# A nanobody against a plant NTF2-related export protein

The target is an NTF2-related export protein from a flowering plant, and the sequence may represent just one domain of it.

Target sequence: MAETNKGRSEEEVARAFVNHYYHLFDNDRSSLSTLYNPTSLLTFEGQKIYGVEDIFNKLKQLPFDQCRHLISTVDSQPSSMAGGCGGILVFVSGSIQLHGEDHPLRFSQTFHLVPLPQGSFFIQNEMFRLNYG

The site combines a helical face (Glu10 to His20), the stretch from Thr34 to Pro38, and a hairpin from Leu116 to Phe122 with Gln118 at its turn. The binder is a nanobody, numbered sequentially rather than by an antibody scheme.

Starting nanobody: QVQLQESGGGLVQAGGSLRLSCAASGRTSDIEALGWFRQAPGKEREFVTAIIWSVGYTNYADSVKGRFTISRDNAKNTAYLQMNSLKPEDTAVYYCAGLASFLRGTGDEYDYWGQGTQVTVSS

This is the structural model for those sequences.
């Protein structure tokens, strides 16, 4: 069976999101706060951080100044939610090149994008992990 | 600035079809999503459908799923709403609206609004 247009469109939303997210992270990190909701939850290396203000403060404090994300893999799938709302799970892997460092950091990151009633998306859940090798 | 102009409204019998158009002009790169809303007399304005302009992702209110289809023509900066199997309860003023960003954690109000076009579905 051919994939439905909804499934294909959701993958395109995920790719647009990933491009936007990492562009902001690398070039205008303070603008990331606009992507979160008061109900958002970030788990960063096991630390749970709740809500827009605390998530923004965490991201701002990260020692990733002048970094560049190089994305290797983007996977996405639609999520099932109560009430039939269409969410999108996004999995990202890649590397982070830090200013002044010879070896990039490997990472994995997940997002659950959830629609607001009138069609925009926000980050409801996010997990970030450095991959040690 | 962005300006939105609806057209295609009118009177139609129940079970019939109608196609609305929304032409966007001005700084159209300021819009990432285009939506349709409707307001019946004495009721609050309600969401009908939206399309994310660059990727074609669509979302529909439950009341119109399977009957209405939103589409876009990027060359003309125009969105269309194809309304099939119309019912008297679809009678409303239909508004086209533009959303500056589809990635937004709060604030679900659209940023730009057209003047509306009347759709009347007779029984």
């Amino acid at each position: 069976m051919a994939e439905t247009n909804k499934g294909r469109s959701e993958e395109e939303v995920a790719r647009a999101f990933v491009n936007h997210y990492y562009h902001l992270f690398d070039n205008d990190r303070s603008s990331l706060s606009t992507l979160y909701n008061p109900t958002s939850l970030l788990t960063f290396e096991g630390q749970k951080i709740y809500g827009v203000e605390d998530i923004f403060n965490k991201l701002k404090q990260l020692p990733f100044d002048q970094c560049r994300h190089l994305i290797s893999t983007v996977d996405s799938q639609p999520s099932s939610m109560a009430g039939g709302c269409g969410g999108i799970l996004v999995f990202v892997s890649g590397s982070i090149q830090l200013h002044g460092e010879d070896h990039p950091l490997r990472f994995s990151q997940t997002f659950h994008l959830v629609p607001l009633p009138q069609g925009s998306f926000f980050i409801q859940n996010e997990m970030f992990r450095l991959n040690y090798g | 600035q962005v300006q939105l102009q609806e057209s295609g409204g009118g009177l139609v019998q129940a079970g019939g079809s109608l196609r609305l158009s929304c032409a966007a002009s001005g700084r159209t790169s300021d819009i990432e999503a285009l939506g349709w809303f409707r307001q019946a007399p004495g009721k609050e304005r309600e969401f009908v459908t939206a399309i994310i302009w660059s990727v074609g992702y669509t979302n529909y209110a439950d009341s119109v799923k399977g009957r209405f289809t939103i589409s876009r023509d990027n060359a003309k900066n125009t969105a269309y709403l194809q309304m099939n199997s119309l019912k008297p309860e679809d009678t409303a003023v239909y508004y086209c609206a533009g959303l500056a960003s589809f990635l937004r954690g709060t604030g679900d109000e659209y940023d730009y609004w057209g003047q509306g076009t009347q759709v009347t579905v007779s029984s």

All structures and effects described here are a model's predictions and have not been verified by experiment. Each mutant is made from, and compared with, the best design so far, called the template.

## CDR3 along the target's hairpin

The binder's Gly105Ala substitution is predicted to loosen binding. Gly105 makes backbone hydrogen bonds to the target's Thr34 and Asn37. Alanine keeps the Thr34 bond and packs against Leu35, Tyr36, Asn37 and Phe122, but loses the bond to Asn37. Here the added packing seems not to make up for that loss.

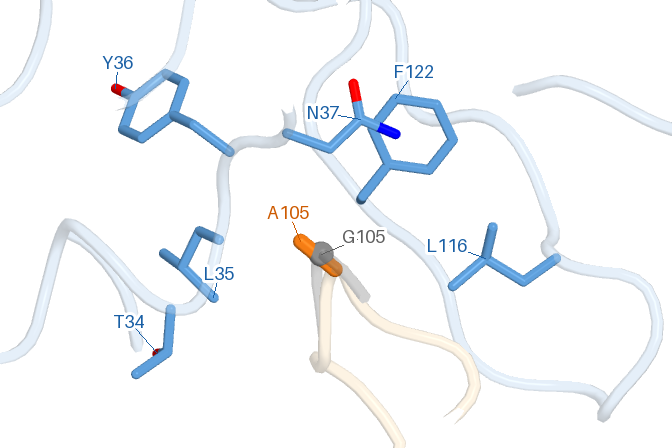
Gly105Ala near target Thr34, Asn37 and Phe122, with the old side chain gray, the new one orange and target residues blue. The close-ups each come from a single predicted structure, whose polar contacts are dashed; the text counts only contacts that most of the models share.

According to the model, Ser101Lys, Phe102Leu and Arg104Met together likely diminish binding greatly. In the template, Ser101 only grazes the target's Ser120, while Phe102 and Arg104 pair backbone to backbone with its Phe121. The mutant has no reliable docked position, so there are no new contacts to read, and no single substitution can be blamed.

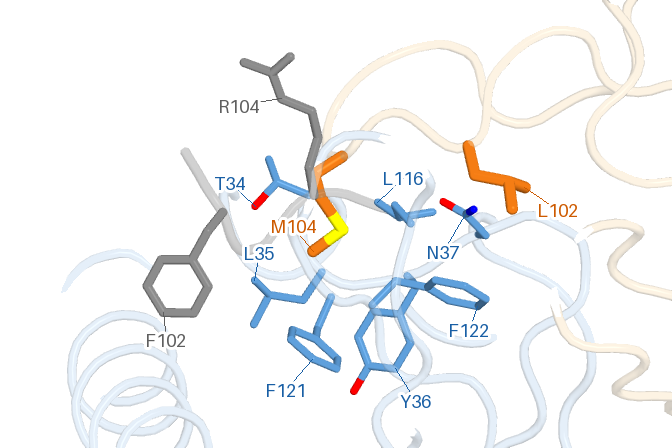
Arg104Met and Phe102Leu, with target Thr34, Asn37, Leu116 and Phe121.

The Phe102Ile variant is expected to lose much of its affinity. Again the model cannot place the binder with confidence. Although Phe102 bonds to the target's Phe121 through its backbone, its side chain evidently matters. Isoleucine branches close to the main chain and lacks a flat ring, so it may distort the loop or fit the surface poorly.

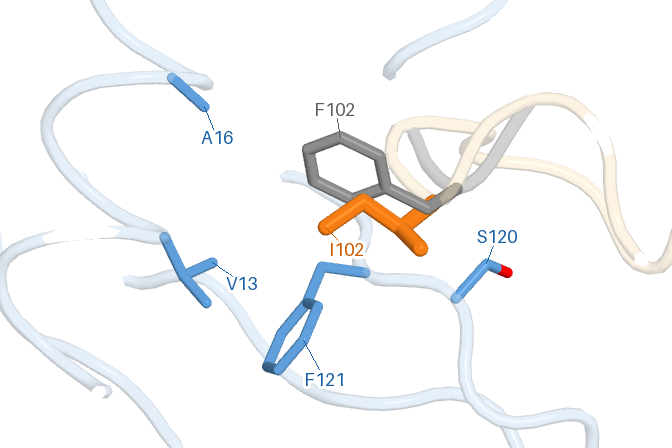
Phe102Ile beside target Val13, Ala16, Ser120 and Phe121.

## CDR2 against the helix

With Tyr57Trp, the binder appears in the model to bind less tightly. Tyr57 lies against the target's Ser9, Glu10, Val13 and Phe121. Tryptophan retains Glu10 and Phe121 but trades Ser9 and Val13 for Gly86 and Ile88. New contacts form elsewhere, including a hydrogen bond from the binder's Asn59 to the backbone of target Pro117, yet the larger ring probably sits less well on the helix.

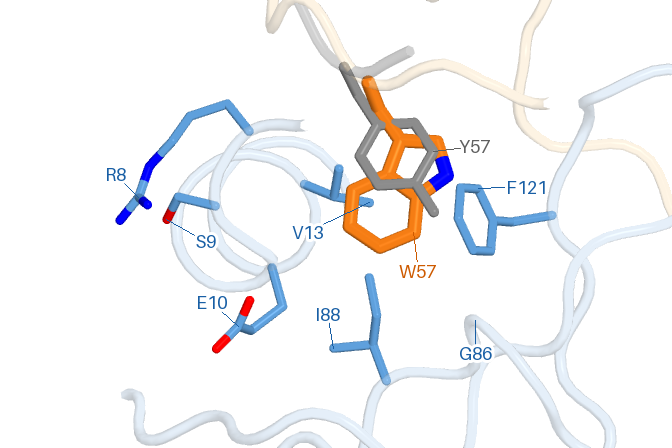
Tyr57Trp among target Ser9, Glu10, Val13, Gly86, Ile88 and Phe121.

## Around the hairpin turn

Swapping in Gly107Leu is predicted to make a stronger binder. Glycine has no steady contact here, whereas leucine packs against the target's Gln118, which the binder's Phe37, Phe47 and Tyr110 also touch. Glutamine has a polar tip but a hydrocarbon stem, and leucine plausibly helps to bury it. This mutant becomes the template.

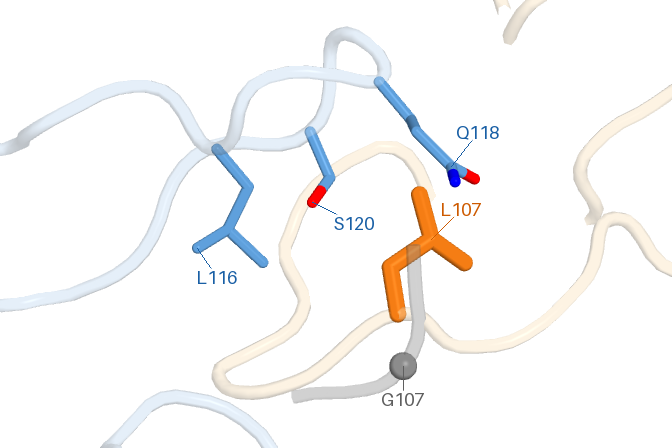
Gly107Leu near target Leu116, Gln118 and Ser120.

For Thr58Ser, Thr106Val and Leu107Phe together, the prediction is much looser binding. Ser58 barely reaches the target's Glu3, and Val106, like the threonine before it, only brushes Asn37, Pro38 and Leu116, now with Tyr36 too. Phe107 still packs on Gln118, but the binder's Phe37 no longer does. The ring may crowd the turn, though its effect cannot be separated from the other substitutions.

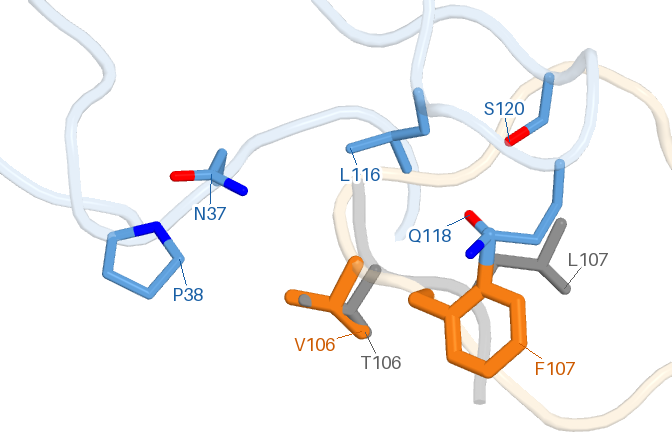
Thr106Val and Leu107Phe, with target Asn37, Pro38, Leu116 and Gln118.

The model suggests that Arg104Thr greatly diminishes binding. In this template, the backbone of Arg104 hydrogen-bonds to the target's Ser120 as well as Phe121. Threonine keeps only the Phe121 bond, and the binder's Tyr57 loses touch with target Glu10. A short, branched side chain may shift the loop, although these changes only partly explain so large an effect.

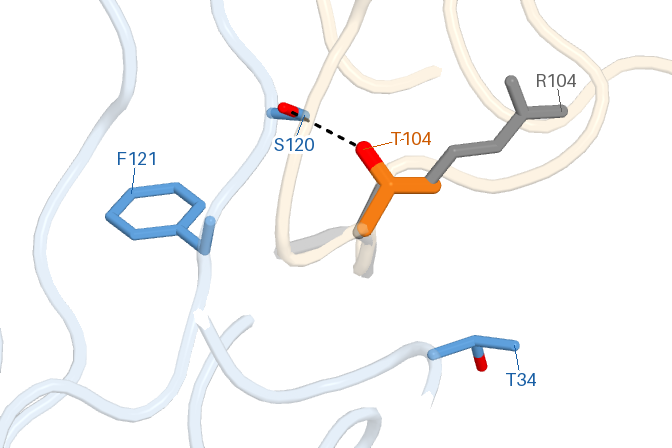
Arg104Thr near target Thr34, Ser120 and Phe121.

The Asn59Glu variant is predicted to lose a great deal of affinity. Asn59, in CDR2, lightly touches the target's Leu116, Pro117 and Gly119, while glutamate only grazes Pro115. Such faint contacts explain little. One possibility is that a negative charge is costly beside a turn that offers no positive partner.

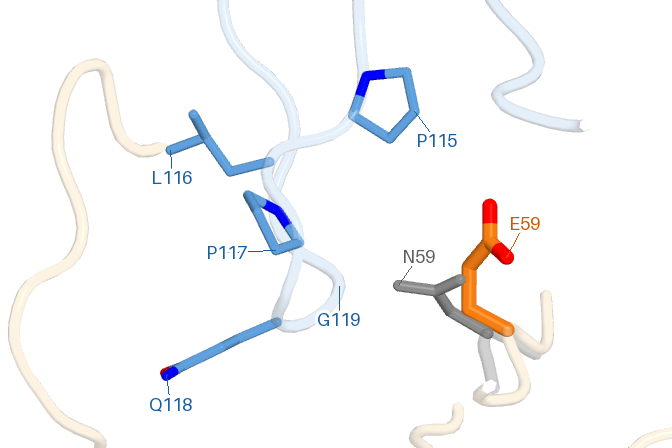
Asn59Glu beside the target segment from Pro115 to Gly119.

## The helix face and the CDR3 loop

With Tyr57Ser, the modelled binder appears to bind far less tightly. No trustworthy complex emerges. Serine keeps a hydroxyl but cannot span the target's Ser9, Glu10, Val13 and Phe121 as the ring does. Taken with the tryptophan mutant, this suggests that the position needs a side chain of about tyrosine's size and shape.

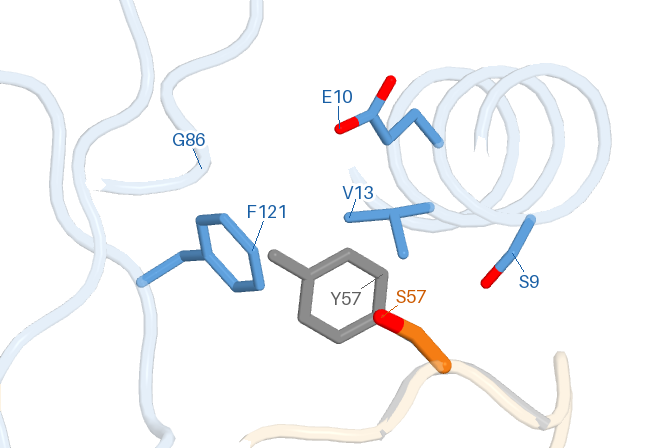
Tyr57Ser, laid onto the template's pose, with target Ser9, Glu10, Val13 and Phe121.

Swapping in Gly105Ala, Thr106Ser and Leu107Glu is expected to leave a weaker binder. Ala105 again exchanges the hydrogen bond to the target's Asn37 for packing, and Ser106 makes only faint contacts. Glu107 rests on target Leu116 instead of Gln118, which also loses the binder's Phe37. Uncovering Gln118 may contribute, but the substitutions are not tested apart here.

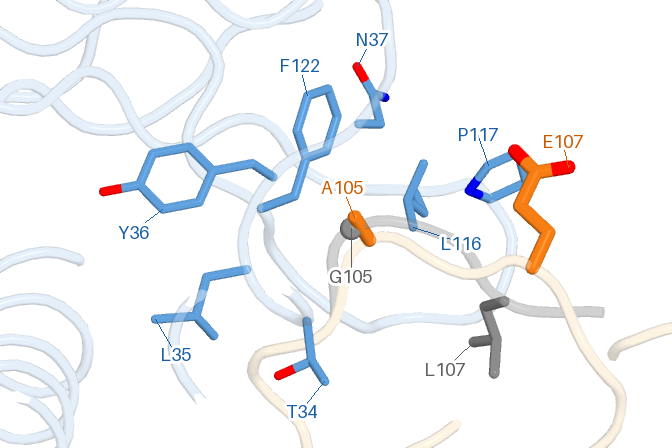
Gly105Ala and Leu107Glu, with target Thr34, Asn37, Leu116 and Phe122.

For Ala100Ser, Thr106Ser and Leu107Gly, the prediction is looser binding. Position 100 has no steady target contact with either side chain, and position 106 stays peripheral. Gly107 merely grazes the target's Leu116 and Gln118. This undoes the earlier leucine substitution, so lost packing on Gln118 is the likeliest cause.

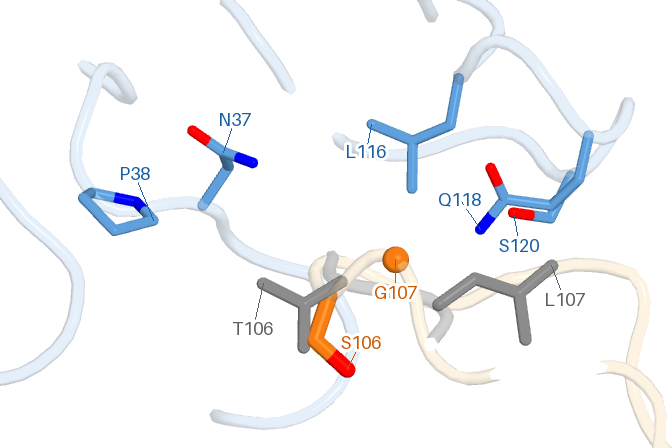
Leu107Gly and Thr106Ser near target Asn37, Leu116 and Gln118.

By the model's account, Tyr57Gly, Ser101Asn and Gly105Glu likely diminish binding severely. The binder finds no dependable placement. Ser101 has no steady contact in the template, but Gly57 removes the ring from the target's Val13 and Phe121, and Glu105 puts a charge where the backbone meets Thr34 and Asn37. Given the result with Tyr57Ser, losing the ring could be enough by itself.

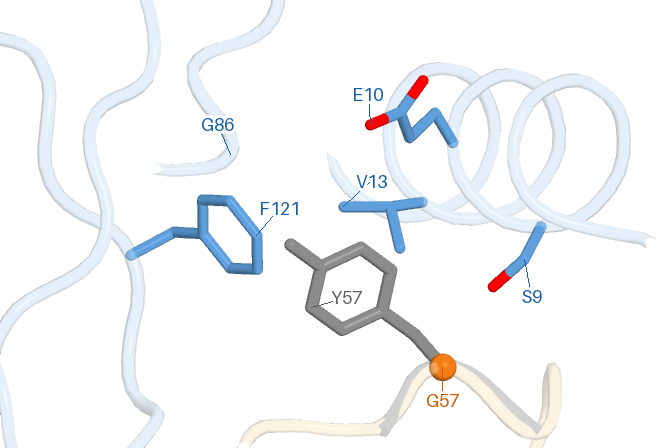
Tyr57Gly, laid onto the template's pose, with target Ser9, Glu10, Val13 and Phe121.

## CDR1

The Ile31Gly variant is predicted to gain affinity. Neither residue makes steady contact with the target, but the binder's Phe102 now packs against target Val13 and Phe121. The effect is presumably indirect: removing a bulky CDR1 side chain may let CDR3 settle against the helix. Gly31 is carried forward in the template.

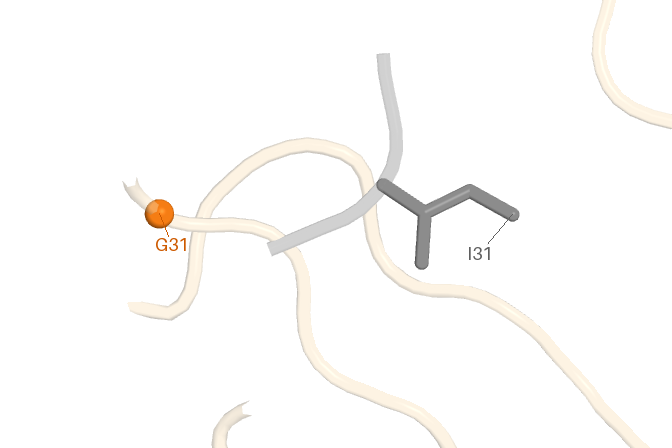
Ile31Gly, with the earlier binder laid onto the new pose and no target residue close enough to draw.

With Thr28Ile, Ala33Leu and Ala100Ser, the binder appears in the model to bind more tightly. Positions 28 and 100 have no steady target contact before or after. Leu33 reaches the target's Gly119 and Ser120, which alanine does not, while the binder's Arg104 stops packing on Ser120. Leucine plausibly fills space beside these small residues, though no mutant isolates its contribution. All three substitutions join the template.

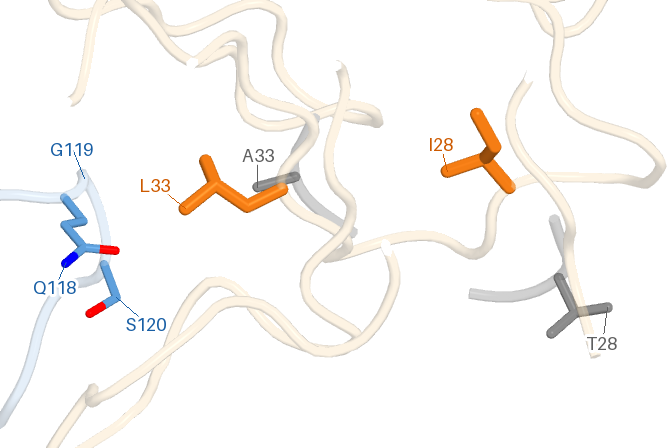
Ala33Leu and Thr28Ile, with target Gln118, Gly119 and Ser120.

## CDR3 across the site

Swapping Gly105Ala into this template is predicted to leave an about equally good binder. As before, alanine keeps the bond to the target's Thr34, loses the one to Asn37, and packs on Leu35, Tyr36, Asn37 and Phe122. The contacts do not explain why the same trade is now neutral, but it shows that a substitution's effect can depend on its background. The template keeps glycine.

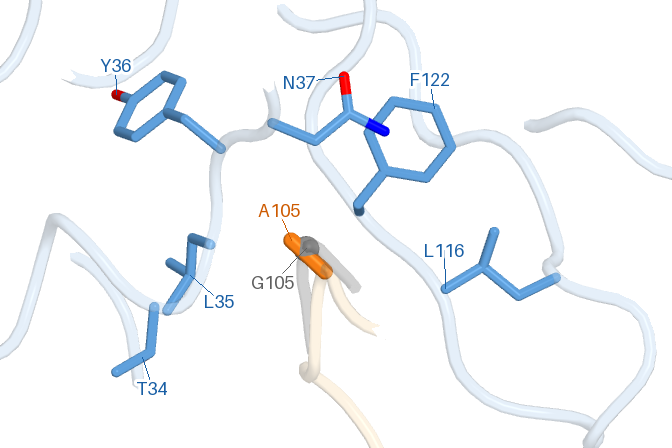
Gly105Ala beside target Thr34, Leu35, Tyr36, Asn37 and Phe122.

For Tyr110Gln, the model predicts looser binding. Tyr110 both packs on the target's Gln118 and hydrogen-bonds to its backbone, whereas glutamine hardly reaches it. The binder's Phe47 gains contact with target Pro117 and Gly119, and its Leu103 with Leu35, but these apparently cannot replace a ring that covers the turn and holds a hydroxyl in bonding position.

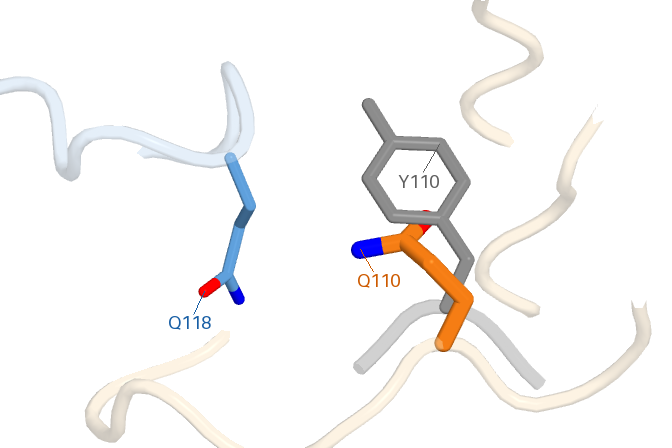
Tyr110Gln beside target Gln118.

The model indicates that Leu103Phe likely diminishes binding. Leu103 sits against the target's Phe17, His20 and Phe121. Phenylalanine keeps Phe17 and His20 and adds Ala16 and Leu35, but loses Phe121. The binder's Phe47 and Asn59 also pick up contacts at the turn. Leucine's shape probably suits this hydrophobic patch better than a larger, rigid ring.

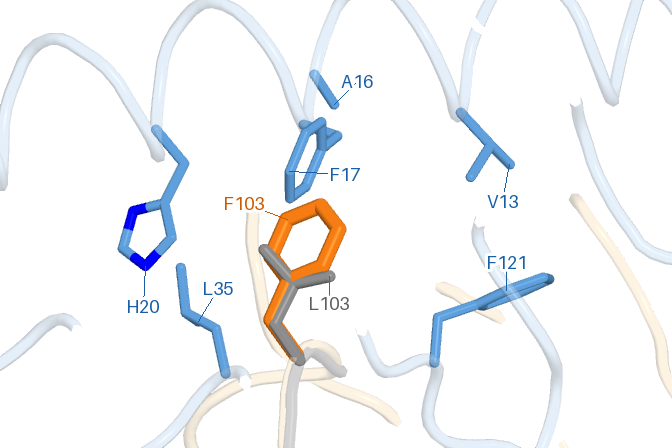
Leu103Phe among target Ala16, Phe17, His20, Leu35 and Phe121.

## What the target wants

The best design carries Thr28Ile, Ile31Gly, Ala33Leu, Ala100Ser and Gly107Leu. It is predicted to bind far better than the starting nanobody, with a confidently modelled interface.

Final nanobody: QVQLQESGGGLVQAGGSLRLSCAASGRISDGELLGWFRQAPGKEREFVTAIIWSVGYTNYADSVKGRFTISRDNAKNTAYLQMNSLKPEDTAVYYCAGLSSFLRGTLDEYDYWGQGTQVTVSS

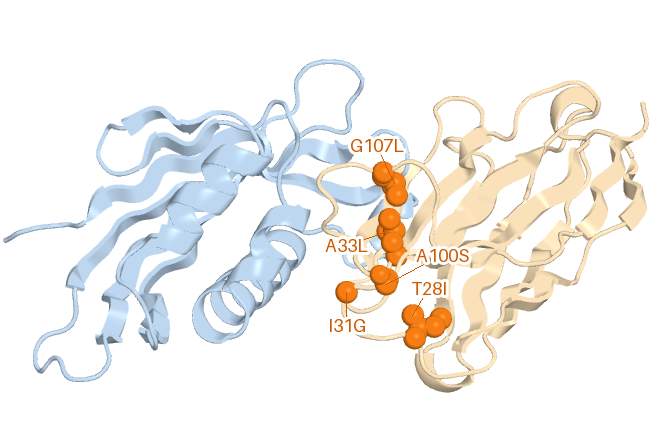
The final complex, with the target pale blue, the binder pale orange and the side chains that differ from the start as orange spheres.

The predictions favor a binder that pairs its CDR3 backbone with the target's Phe121 and surrounds that residue with well-fitted hydrophobic side chains. On the binder, this means tyrosine at 57 and phenylalanine at 102, both also against target Val13, and leucine at 103 against Phe17 and His20. Ile52 and Val55 extend this surface but are not varied. Arginine is preferred to threonine at 104, and glycine at 105 keeps the backbone bonds to target Thr34 and Asn37, with alanine at best neutral.

At the turn, the predictions favor enclosing the target's Gln118 with the binder's Phe37, Phe47, Leu107 and Tyr110. Leucine at 33 probably helps by covering target Gly119 and Ser120, and glycine at 31 seems to help indirectly.

They disfavor small residues at binder position 57, the branched Ile102 and Thr104, glutamate at 59, and glutamine in place of the ring at 110. Larger rings at 57 and 103 also fare worse despite making new contacts, so in this model the target rewards a close fit more than added bulk.